# Questions about a nanobody site on NusG, asked one edit at a time

What does a binder meet at this site? Above all it meets Phe61, an aromatic ring in a loop of the target, with Phe60 beside it and Tyr64 on the strand that follows. Around them lie a helix carrying Gln101, Ile105 and Gln108, and a loop with the positively charged Lys115 and Lys117.

The target is the bacterial transcription termination/antitermination protein NusG, possibly only one domain of it. The binder is a nanobody. Nobody has tested any of this at the bench: the structures and the outcomes alike are computed by a structure prediction model. Numbering runs sequentially along each chain.

Target sequence: MAKNWYAITTYSGYETQVKAALEERIKSEKMEDFFGQILIPREKEDESEKGKKKGSRKSFFPGYLFIEMELTEKTWHLVRHTPRVTNFVGGQNPTPVPEKQISSILNQMEEGGFKPKPKVVFEEGDCVRVIEGPFANFTGTVEEVKAERQKLKVLVSIFGRATPVELDYNQVEKTG

Starting nanobody: EVQLVESGGGLVQAGGSLRLSCVASGISSSREFIAWYRQPPGNERDWVATIYRSSTTYADSVKGRFTVSRDNAKNTLYLQMNSLEPEDTATYYCWDFFEDIWGQGTLVTVSS

This is the structural model for those sequences.
């Protein structure tokens, strides 16, 4: 069963409708055995978003879908001729998306990886919270800034004791 | 390690044009998915355009005015911005999706 992942382009903003149309056509054409998941690369919705008036779901690659499928002439034509599908990436000879790239997409969908990470200037004495690594969720105070390597020496408070730890800029966030 | 640097921003009058550059450095074979985002003052970042391999997509607000291109020899992604409007005022960022790396941004100001 040689299903691979393929990328298609759609009209931007129609990714959900295209996914639904694909699922409908796969079912009506009785081709379920040739298809797997269809991913829209955006943050996952939780139950609370169902009631929101102003949904702020953000796609990190608008106009793209990823489809797990066996590529045959029939499956290619089913996908290509679905309304608002523009084409496969690669046209008539699409190249599979590597599994590492699919794993990255899935991780970003869970973590909301489209969030901007603006440049942050750290200064000695800034209060920070660790967001990654073995010290995640502990707080500390910046002791030294190594700006040229984007590293910080942080006195992390662990059960009331200050422990010096070297962290990257992207492993911390300022606290108010 | 991959780093991204945007450049080419500046002040321009409405109707004008600018070309932004996003230069990638370091070792990466997965620069297949690169996007431009912009952050207007006091607002969240908004998607502008994406390039994946030879495929491009655009936000409706910029379609027909902005064009993304790539120079693989220089590891550079370009954003050509034409017919600029004051609403295009923002800090523009490039983002490598698979490396999850953002550049530092380049400011574009479009005056009336």
């Amino acid at each position: 069963m040689a299903k691979n992942w393929y990328a298609i382009t759609t009209y931007s903003g129609y990714e959900t409708q295209v996914k639904a149309a694909l699922e409908e056509r796969i079912k009506s054409e009785k081709m379920e055995d040739f298809f797997g998941q269809i991913l829209i690369p955006r943050e996952k919705e939780d139950e609370s978003e169902k009631g929101k008036k102003k949904g702020s779901r953000k796609s990190f690659f608008p106009g793209y879908l990823f489809i797990e499928m066996e590529l045959t002439e029939k499956t290619w034509h089913l996908v290509r001729h679905t309304p608002r599908v523009t084409n496969f990436v690669g046209g008539q000879n699409p190249t599979p998306v590597p599994e590492k790239q699919i794993s990255s997409i899935l991780n970003q969908m869970e973590e909301g990886g489209f969030k901007p990470k603006p440049k942050v200037v750290f200064e000695e004495g800034d209060c920070v919270r660790v967001i990654e690594g073995p010290f995640a969720n502990f707080t500390g105070t910046v002791e030294e800034v190594k700006a040229e390597r984007q590293k910080l020496k942080v006195l992390v408070s662990i059960f009331g004791r200050a422990t010096p730890v070297e962290l990257d800029y992207n492993q911390v966030e300022k606290t108010g | 390690e991959v780093q991204l640097v945007e450049s080419g921003g500046g002040l321009v009058q409405a109707g004008g044009s600018l070309r932004l550059s996003c230069v990638a450095s370091g070792i990466s074979s997965s620069r297949e998915f690169i996007a431009w985002y912009r952050q207007p003052p006091g607002n969240e970042r908004d998607w502008v355009a994406t390039i994946y391999r030879s495929s491009t997509t655009y936000a409706d607000s910029v379609k027909g005015r902005f064009t993304v291109s790539r120079d693989n020899a220089k590891n550079t992604l370009y954003l050509q911005m034409n017919s600029l409007e004051p609403e295009d005022t923002a800090t523009y960022y490039c983002w490598d999706f698979f490396e999850d790396i953002w550049g530092q941004g380049t400011l574009v100001t479009v005056s009336s």

This starting design is the first baseline. Each candidate is compared with the baseline of its moment and replaces it only if predicted to be better.

## Thr57Ser

In the second binding loop (CDR2), the binder's Thr57 hydrogen-bonds through its side chain to the backbone of target Pro62 and rests against Gly63 and Tyr64. After the Thr57Ser edit, is the predicted binding going down?

No, it stays about level, and the baseline is kept. Ser57 makes only light contact with Pro62 and Tyr64. Serine keeps the hydroxyl but lacks threonine's methyl group, which probably explains the thinner contact.

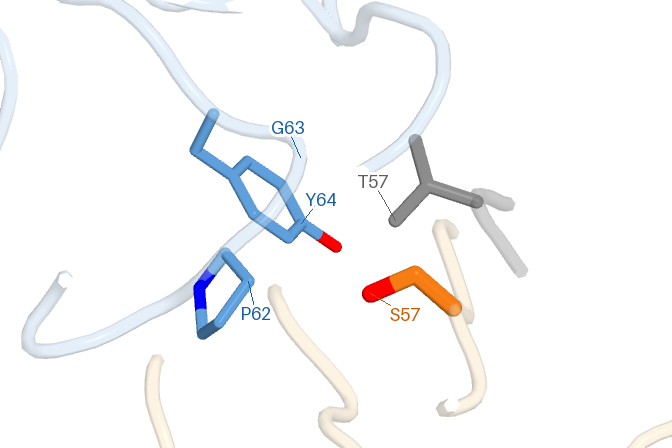
Thr57Ser in close-up, with the old side chain in gray, the new one in orange, and target residues Pro62, Gly63 and Tyr64 in blue. Only one of the repeated predictions is pictured each time, with dashes for its possible hydrogen bonds; the text goes by what most predictions agree on, which may be fewer bonds.

## Glu32Asp+Thr57Val+Phe97Tyr

Glu32, in CDR1, hydrogen-bonds to target Gln101. Thr57 holds the Pro62 backbone. Phe97, in CDR3, lies against Phe60, Phe61, Ile105 and Gln108. Can you tell me whether changing all three improves or worsens binding?

It worsens it by a large margin, the model predicts, so the baseline stays. The new contacts can't be read, because the model doesn't settle on a binding arrangement. Valine has no hydroxyl to hold Pro62, which may contribute, but the three edits can't be separated.

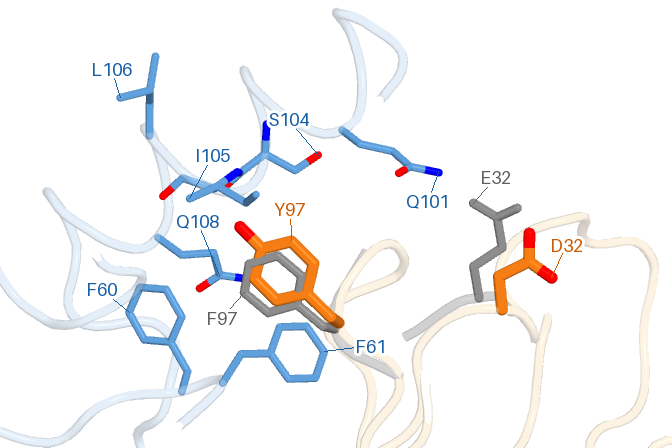
Phe97Tyr and Glu32Asp, with the variant laid onto the earlier design's pose, near target residues Phe60, Phe61, Gln101, Ile105 and Gln108.

## Tyr52Gly

Tyr52, in CDR2, sits against target residues Ala7, Tyr64 and Val89. Does replacing it with glycine strengthen how the binder holds onto the target?

No, the predicted binding gets weaker, and the baseline remains. No reliable arrangement comes out for Gly52. The likely reason is simple: glycine has no side chain, so the aromatic contact with all three residues is gone.

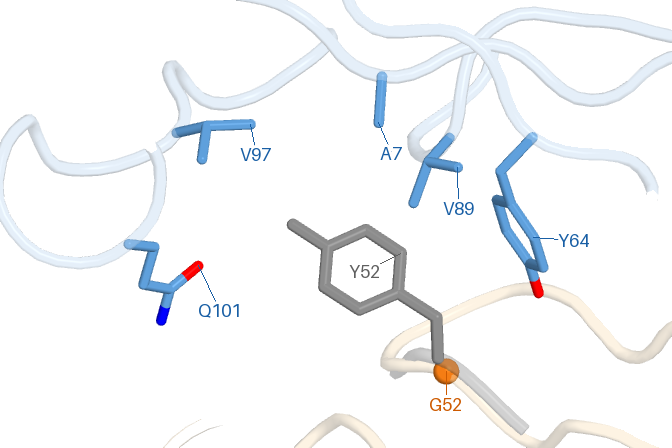
Tyr52Gly, with the variant laid onto the earlier design's pose, near target residues Ala7, Tyr64, Val89, Val97 and Gln101.

## Glu32Leu+Thr50Val+Tyr52Phe

Here Glu32 again starts with its hydrogen bond to Gln101, Thr50 touches Phe61 and Tyr64, and Tyr52 covers Ala7, Tyr64 and Val89. After these three edits, is the binding going down?

Yes, it is predicted to go down, and the baseline is unchanged. The model is unsure where the changed residues sit. Leucine can't replace glutamate's hydrogen bond to Gln101, which is one possible cause, though any of the three edits could be responsible.

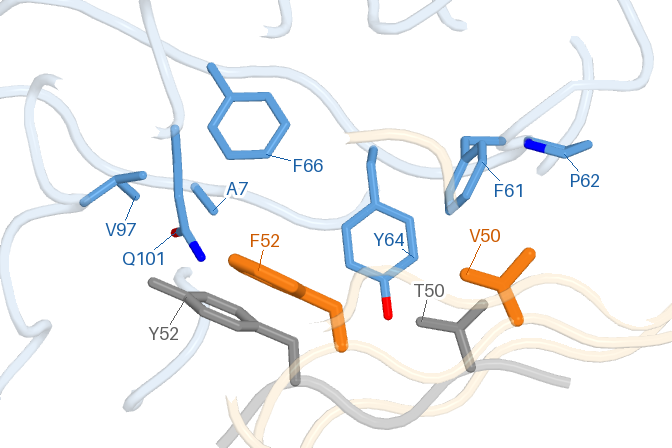
Tyr52Phe and Thr50Val in close-up, near target residues Ala7, Phe61, Pro62, Tyr64 and Gln101.

## Thr57Trp

Thr57 returns, this time alone, with its hold on the Pro62 backbone and its contact with Gly63 and Tyr64. Can you tell me whether a tryptophan here improves or worsens binding?

It worsens it, according to the prediction, and the baseline carries on. Trp57 has no dependable placement. Tryptophan is much larger than threonine and lacks the hydroxyl, so crowding, the lost hydrogen bond, or both may be to blame.

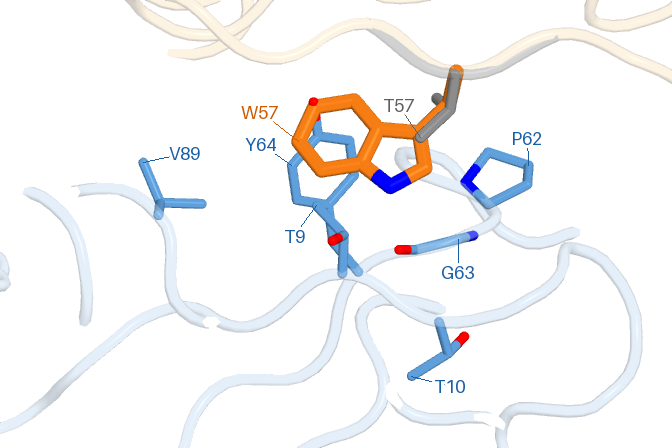
Thr57Trp, with the variant laid onto the earlier design's pose, near target residues Thr9, Pro62, Gly63, Tyr64 and Val89.

## Thr50Phe+Tyr52Met+Ser55Trp

All three positions are in CDR2 and all meet target Tyr64. Thr50 also touches Phe61, Tyr52 also reaches Ala7 and Val89, and Ser55 hydrogen-bonds to Tyr64 through both backbone and side chain. Does this set of edits strengthen the hold on the target?

No, the modelled binding gets weaker, so the baseline stays in place. The new contacts are too uncertain to describe. Two small residues become large aromatic ones, and crowding around Tyr64 is a reasonable guess, but no single edit can be blamed.

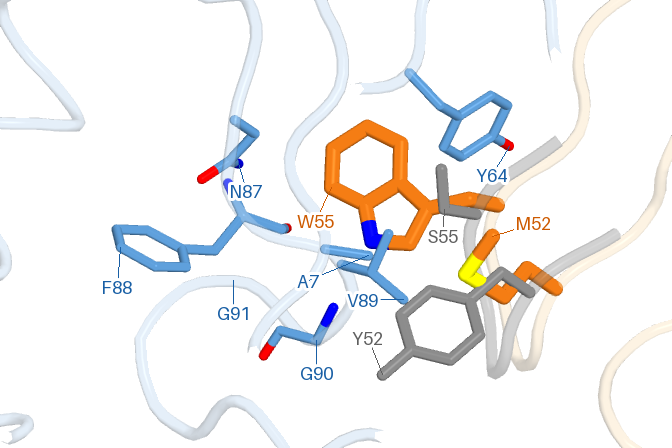
Tyr52Met and Ser55Trp in close-up, near target residues Ala7, Tyr64, Val89 and Gly90.

## Phe33Glu+Tyr52Phe+Phe98Leu

Phe33, in CDR1, lies against target Phe61 and Phe66. Tyr52 covers Ala7, Tyr64 and Val89, and Phe98, in CDR3, meets Gln101, Ser104 and Ile105. After these edits, is the binding going down?

No, it is predicted to stay about level, and the baseline is kept. The binder, however, sits differently on the target. Glu33 now forms a salt bridge with Arg25 and a hydrogen bond with His77, Phe52 has no lasting contact, and Leu98 only grazes Glu29 and Lys74. A negative charge suits Arg25, but this says little about what the original site accepts.

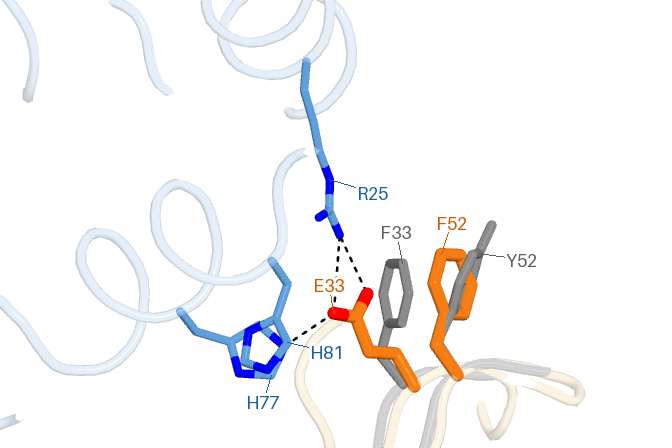
Phe33Glu and Tyr52Phe, with the old binder laid onto the new pose, near target residues Arg25, His77 and His81.

## Thr56Pro

Thr56, in CDR2, has only a slight contact with target Tyr64. Can you tell me whether proline improves or worsens binding here?

It improves it, and by a large margin in the prediction; this candidate becomes the baseline. Pro56 itself touches Tyr64 as lightly as before. Nearby, the Thr50 backbone gains a hydrogen bond to Tyr64, Tyr52 reaches Val97 and Ser55 reaches Val89, while Asp100 loses its salt bridge with Lys117. Proline is more rigid than threonine and may steady the loop, though the contacts alone don't prove it.

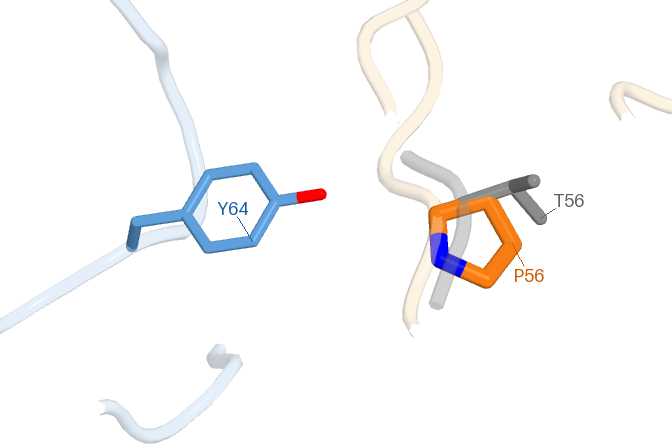
Thr56Pro in close-up, near target residue Tyr64.

## Asp100Arg

In the new baseline Asp100, in CDR3, has no lasting contact with the target. Does reversing its charge strengthen how the binder holds on?

Yes, the predicted binding is stronger, and this candidate becomes the baseline. Arg100 forms a salt bridge with target Glu111 and lies along Gln108, Lys115, Pro116 and Lys117. The neighboring binder residue Glu99 also gains a salt bridge with Lys117. The opposite charges of arginine and Glu111 are the likely reason.

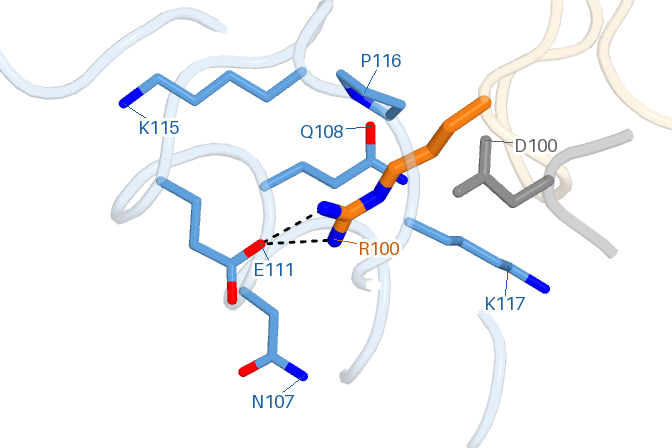
Asp100Arg in close-up, near target residues Gln108, Glu111, Lys115, Pro116 and Lys117.

## Phe33Gly+Phe98Gln+Glu99Gln

Phe33 now covers target Phe61, Tyr64 and Phe66. Phe98 rests on Gln101 and Ser104, and Glu99 pairs with Lys117. After all three edits, is the binding going down?

Yes, far down in the prediction, and the baseline holds. The model finds no trustworthy arrangement. Two aromatic rings and a negative charge disappear together, which plausibly removes much of the grip, but their shares can't be told apart.

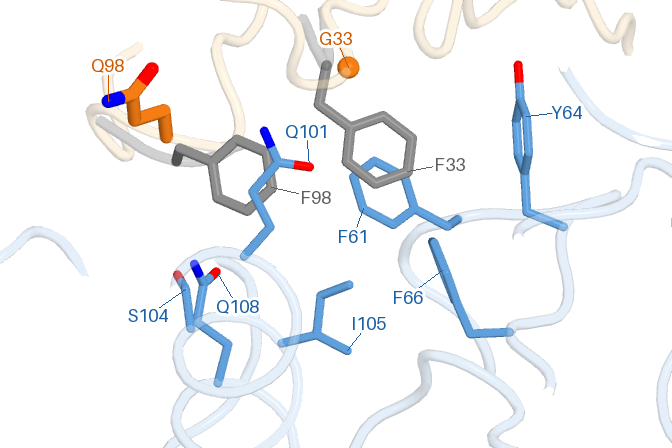
Phe98Gln and Phe33Gly, with the variant laid onto the earlier design's pose, near target residues Phe61, Tyr64, Phe66, Gln101 and Ser104.

## Phe33Pro

Now Phe33 changes alone, starting from the same contacts with Phe61, Tyr64 and Phe66. Can you tell me whether proline improves or worsens binding?

It worsens it greatly, the model predicts, and the baseline stays. Pro33 still meets Phe61 but not Tyr64 or Phe66. The binder shifts, and the Thr50 backbone loses its hydrogen bond to Tyr64. Proline is smaller and not aromatic, so it probably can't cover the same surface.

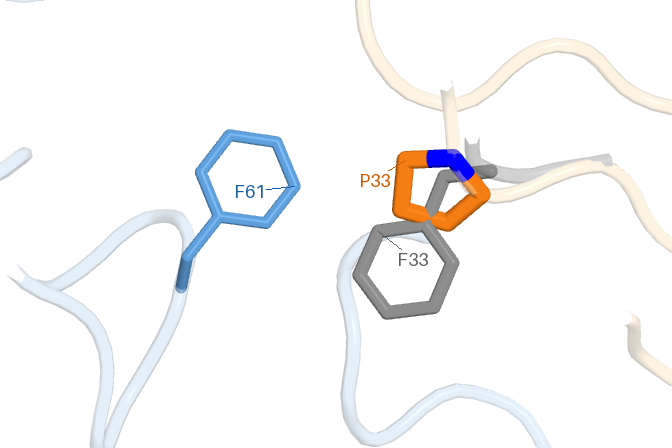
Phe33Pro, with the old binder laid onto the new pose, near target residue Phe61.

## Ile51Trp+Tyr58His+Phe97Leu

Ile51 and Tyr58, both in CDR2, make slight contact with target Tyr64 and Ser12 respectively. Phe97 lies against Phe60, Phe61, Ile105 and Gln108, and its backbone hydrogen-bonds to Gln108. Does this combination strengthen the hold?

No, the binding is predicted to be far weaker, and the baseline is kept. Where the new side chains go is unclear. Leucine lacks the ring of phenylalanine, and tryptophan adds bulk at position 51; either could matter, and nothing here separates them.

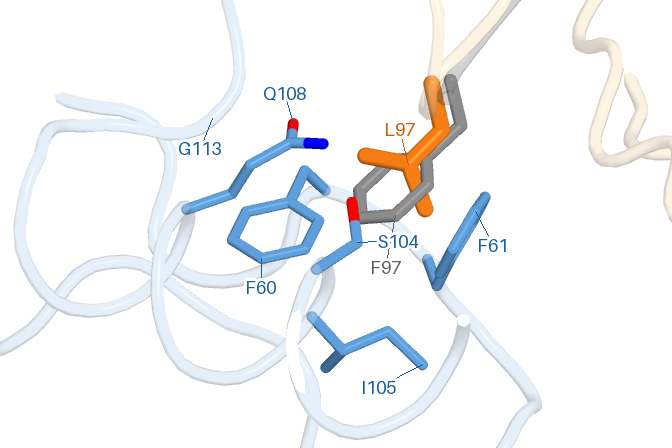
Phe97Leu, with the variant laid onto the earlier design's pose, near target residues Phe60, Phe61, Ile105, Gln108 and Gly113.

## Trp95Lys

Trp95, in CDR3, sits against target Gly113 and Phe114. After it becomes lysine, is the binding going down?

Yes, by a large margin in the prediction, so the baseline is unchanged. No firm contacts can be given for Lys95. A flexible, charged chain is a poor substitute for an aromatic one beside Phe114, which is the likely reason.

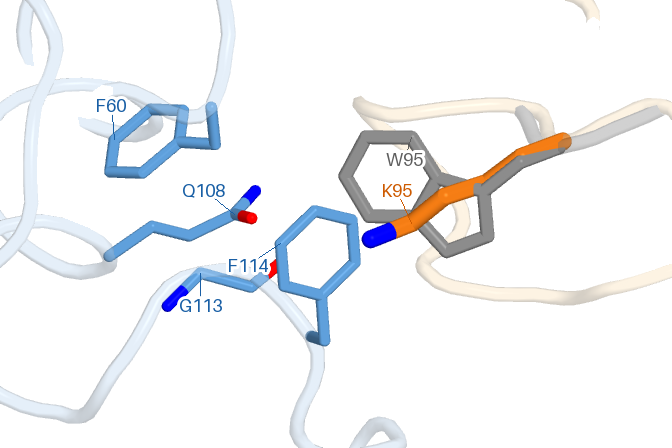
Trp95Lys, with the variant laid onto the earlier design's pose, near target residues Phe60, Gln108, Gly113 and Phe114.

## Phe97Val+Phe98Thr+Arg100Asn

Phe97 has its wide contact and backbone hydrogen bond to Gln108, Phe98 rests on Gln101 and Ser104, and Arg100 pairs with Glu111. Can you tell me whether these edits together improve or worsen binding?

They worsen it, in the model's estimate, and the baseline stays. Val97 keeps Phe61 and the backbone bond to Gln108. Thr98 touches Lys100 and Gln101, with a backbone hydrogen bond to Ser104. Asn100 only brushes Phe114 and Lys117. Asparagine has no charge to pair with Glu111, a likely part of the loss, but not an isolated one.

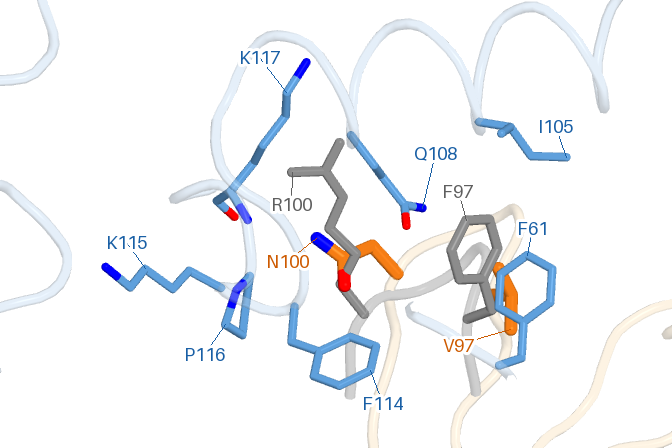
Arg100Asn and Phe97Val in close-up, near target residues Phe61, Ile105, Gln108, Lys115 and Lys117.

## Thr50Arg

Thr50 rests against target Tyr64 and hydrogen-bonds to it through its backbone. Does an arginine here strengthen how the binder holds on?

No, the predicted binding is far weaker, and the baseline remains. The placement of Arg50 can't be trusted. Arginine is long and charged where a small residue sat close to Tyr64 and Phe61, so poor fit is the probable reason.

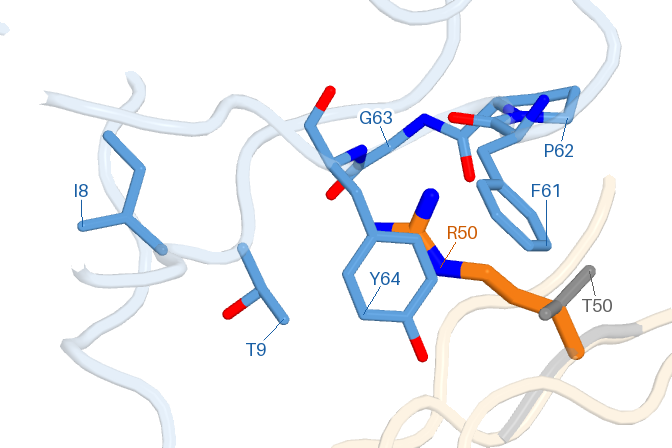
Thr50Arg, with the variant laid onto the earlier design's pose, near target residues Thr9, Phe61, Pro62, Gly63 and Tyr64.

## Arg31Phe+Ser54Asp+Phe97Ile

Arg31, in CDR1, and Ser54, in CDR2, have no lasting contact with the target. Phe97 has its broad contact around Phe61 and its backbone hydrogen bond to Gln108. After these edits, is the binding going down?

No, it is predicted to go up instead, and this candidate becomes the baseline. Phe31 and Asp54 still make no steady contact. Ile97 keeps Phe61 and the backbone bond but gives up Phe60 and Ile105. Phe98 regains Ile105, and Arg100 adds a hydrogen bond to the Lys115 backbone. The contacts don't show which edit helps.

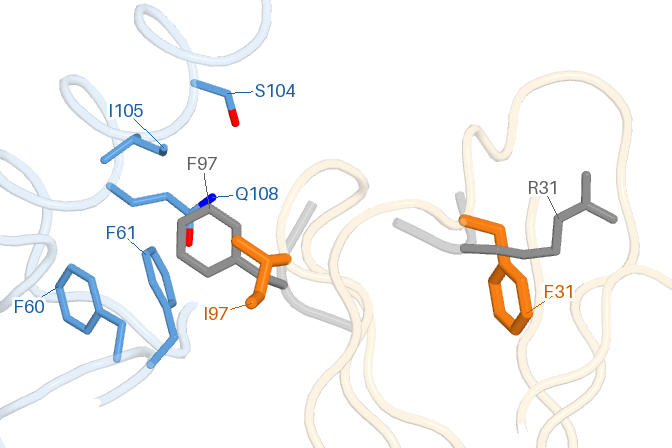
Phe97Ile and Arg31Phe in close-up, near target residues Phe60, Phe61, Ser104, Ile105 and Gln108.

## Which design comes out best?

The last candidate does. It carries Arg31Phe+Ser54Asp+Thr56Pro+Phe97Ile+Asp100Arg relative to the start, and is predicted to bind far better than the starting design.

Final nanobody: EVQLVESGGGLVQAGGSLRLSCVASGISSSFEFIAWYRQPPGNERDWVATIYRDSPTYADSVKGRFTVSRDNAKNTLYLQMNSLEPEDTATYYCWDIFERIWGQGTLVTVSS

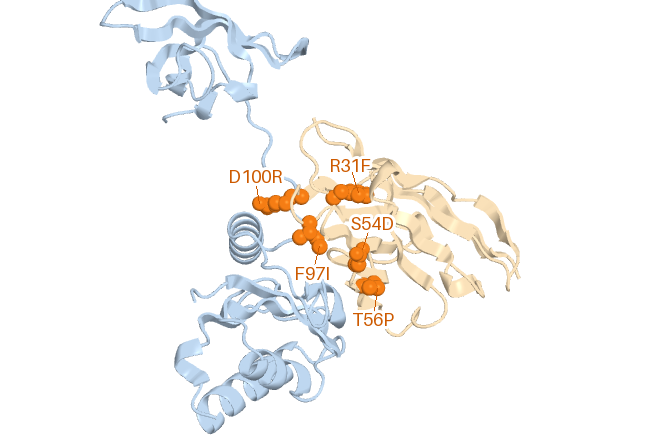
The whole final complex, with the target in pale blue, the binder in pale orange, and the side chains that differ from the start as orange spheres.

## What does this target want from a binder?

The predictions favor aromatic side chains at binder positions 33, 52 and 95, facing Phe61 and Phe66, Tyr64 and Val89, and Phe114. Single edits support each: proline at 33, glycine at 52 and lysine at 95 all do worse. Phe98 also appears useful, but it was only changed alongside others.

Position 57 favors a small residue with a hydroxyl near Pro62: serine holds level and tryptophan does worse. At position 50, close to Tyr64, threonine is favored and arginine is best avoided; valine and phenylalanine did poorly only in combinations.

Position 100 favors a positive charge that can reach Glu111, while a negative one at 99 can pair with Lys117. Proline at 56 is favored although it hardly touches the target, a reminder that a residue can matter without contact.

Position 97 remains open. Isoleucine sits in the best design, yet valine, leucine and tyrosine appear in weaker ones, always with other edits. The roles of Phe31 and Asp54 are equally unresolved.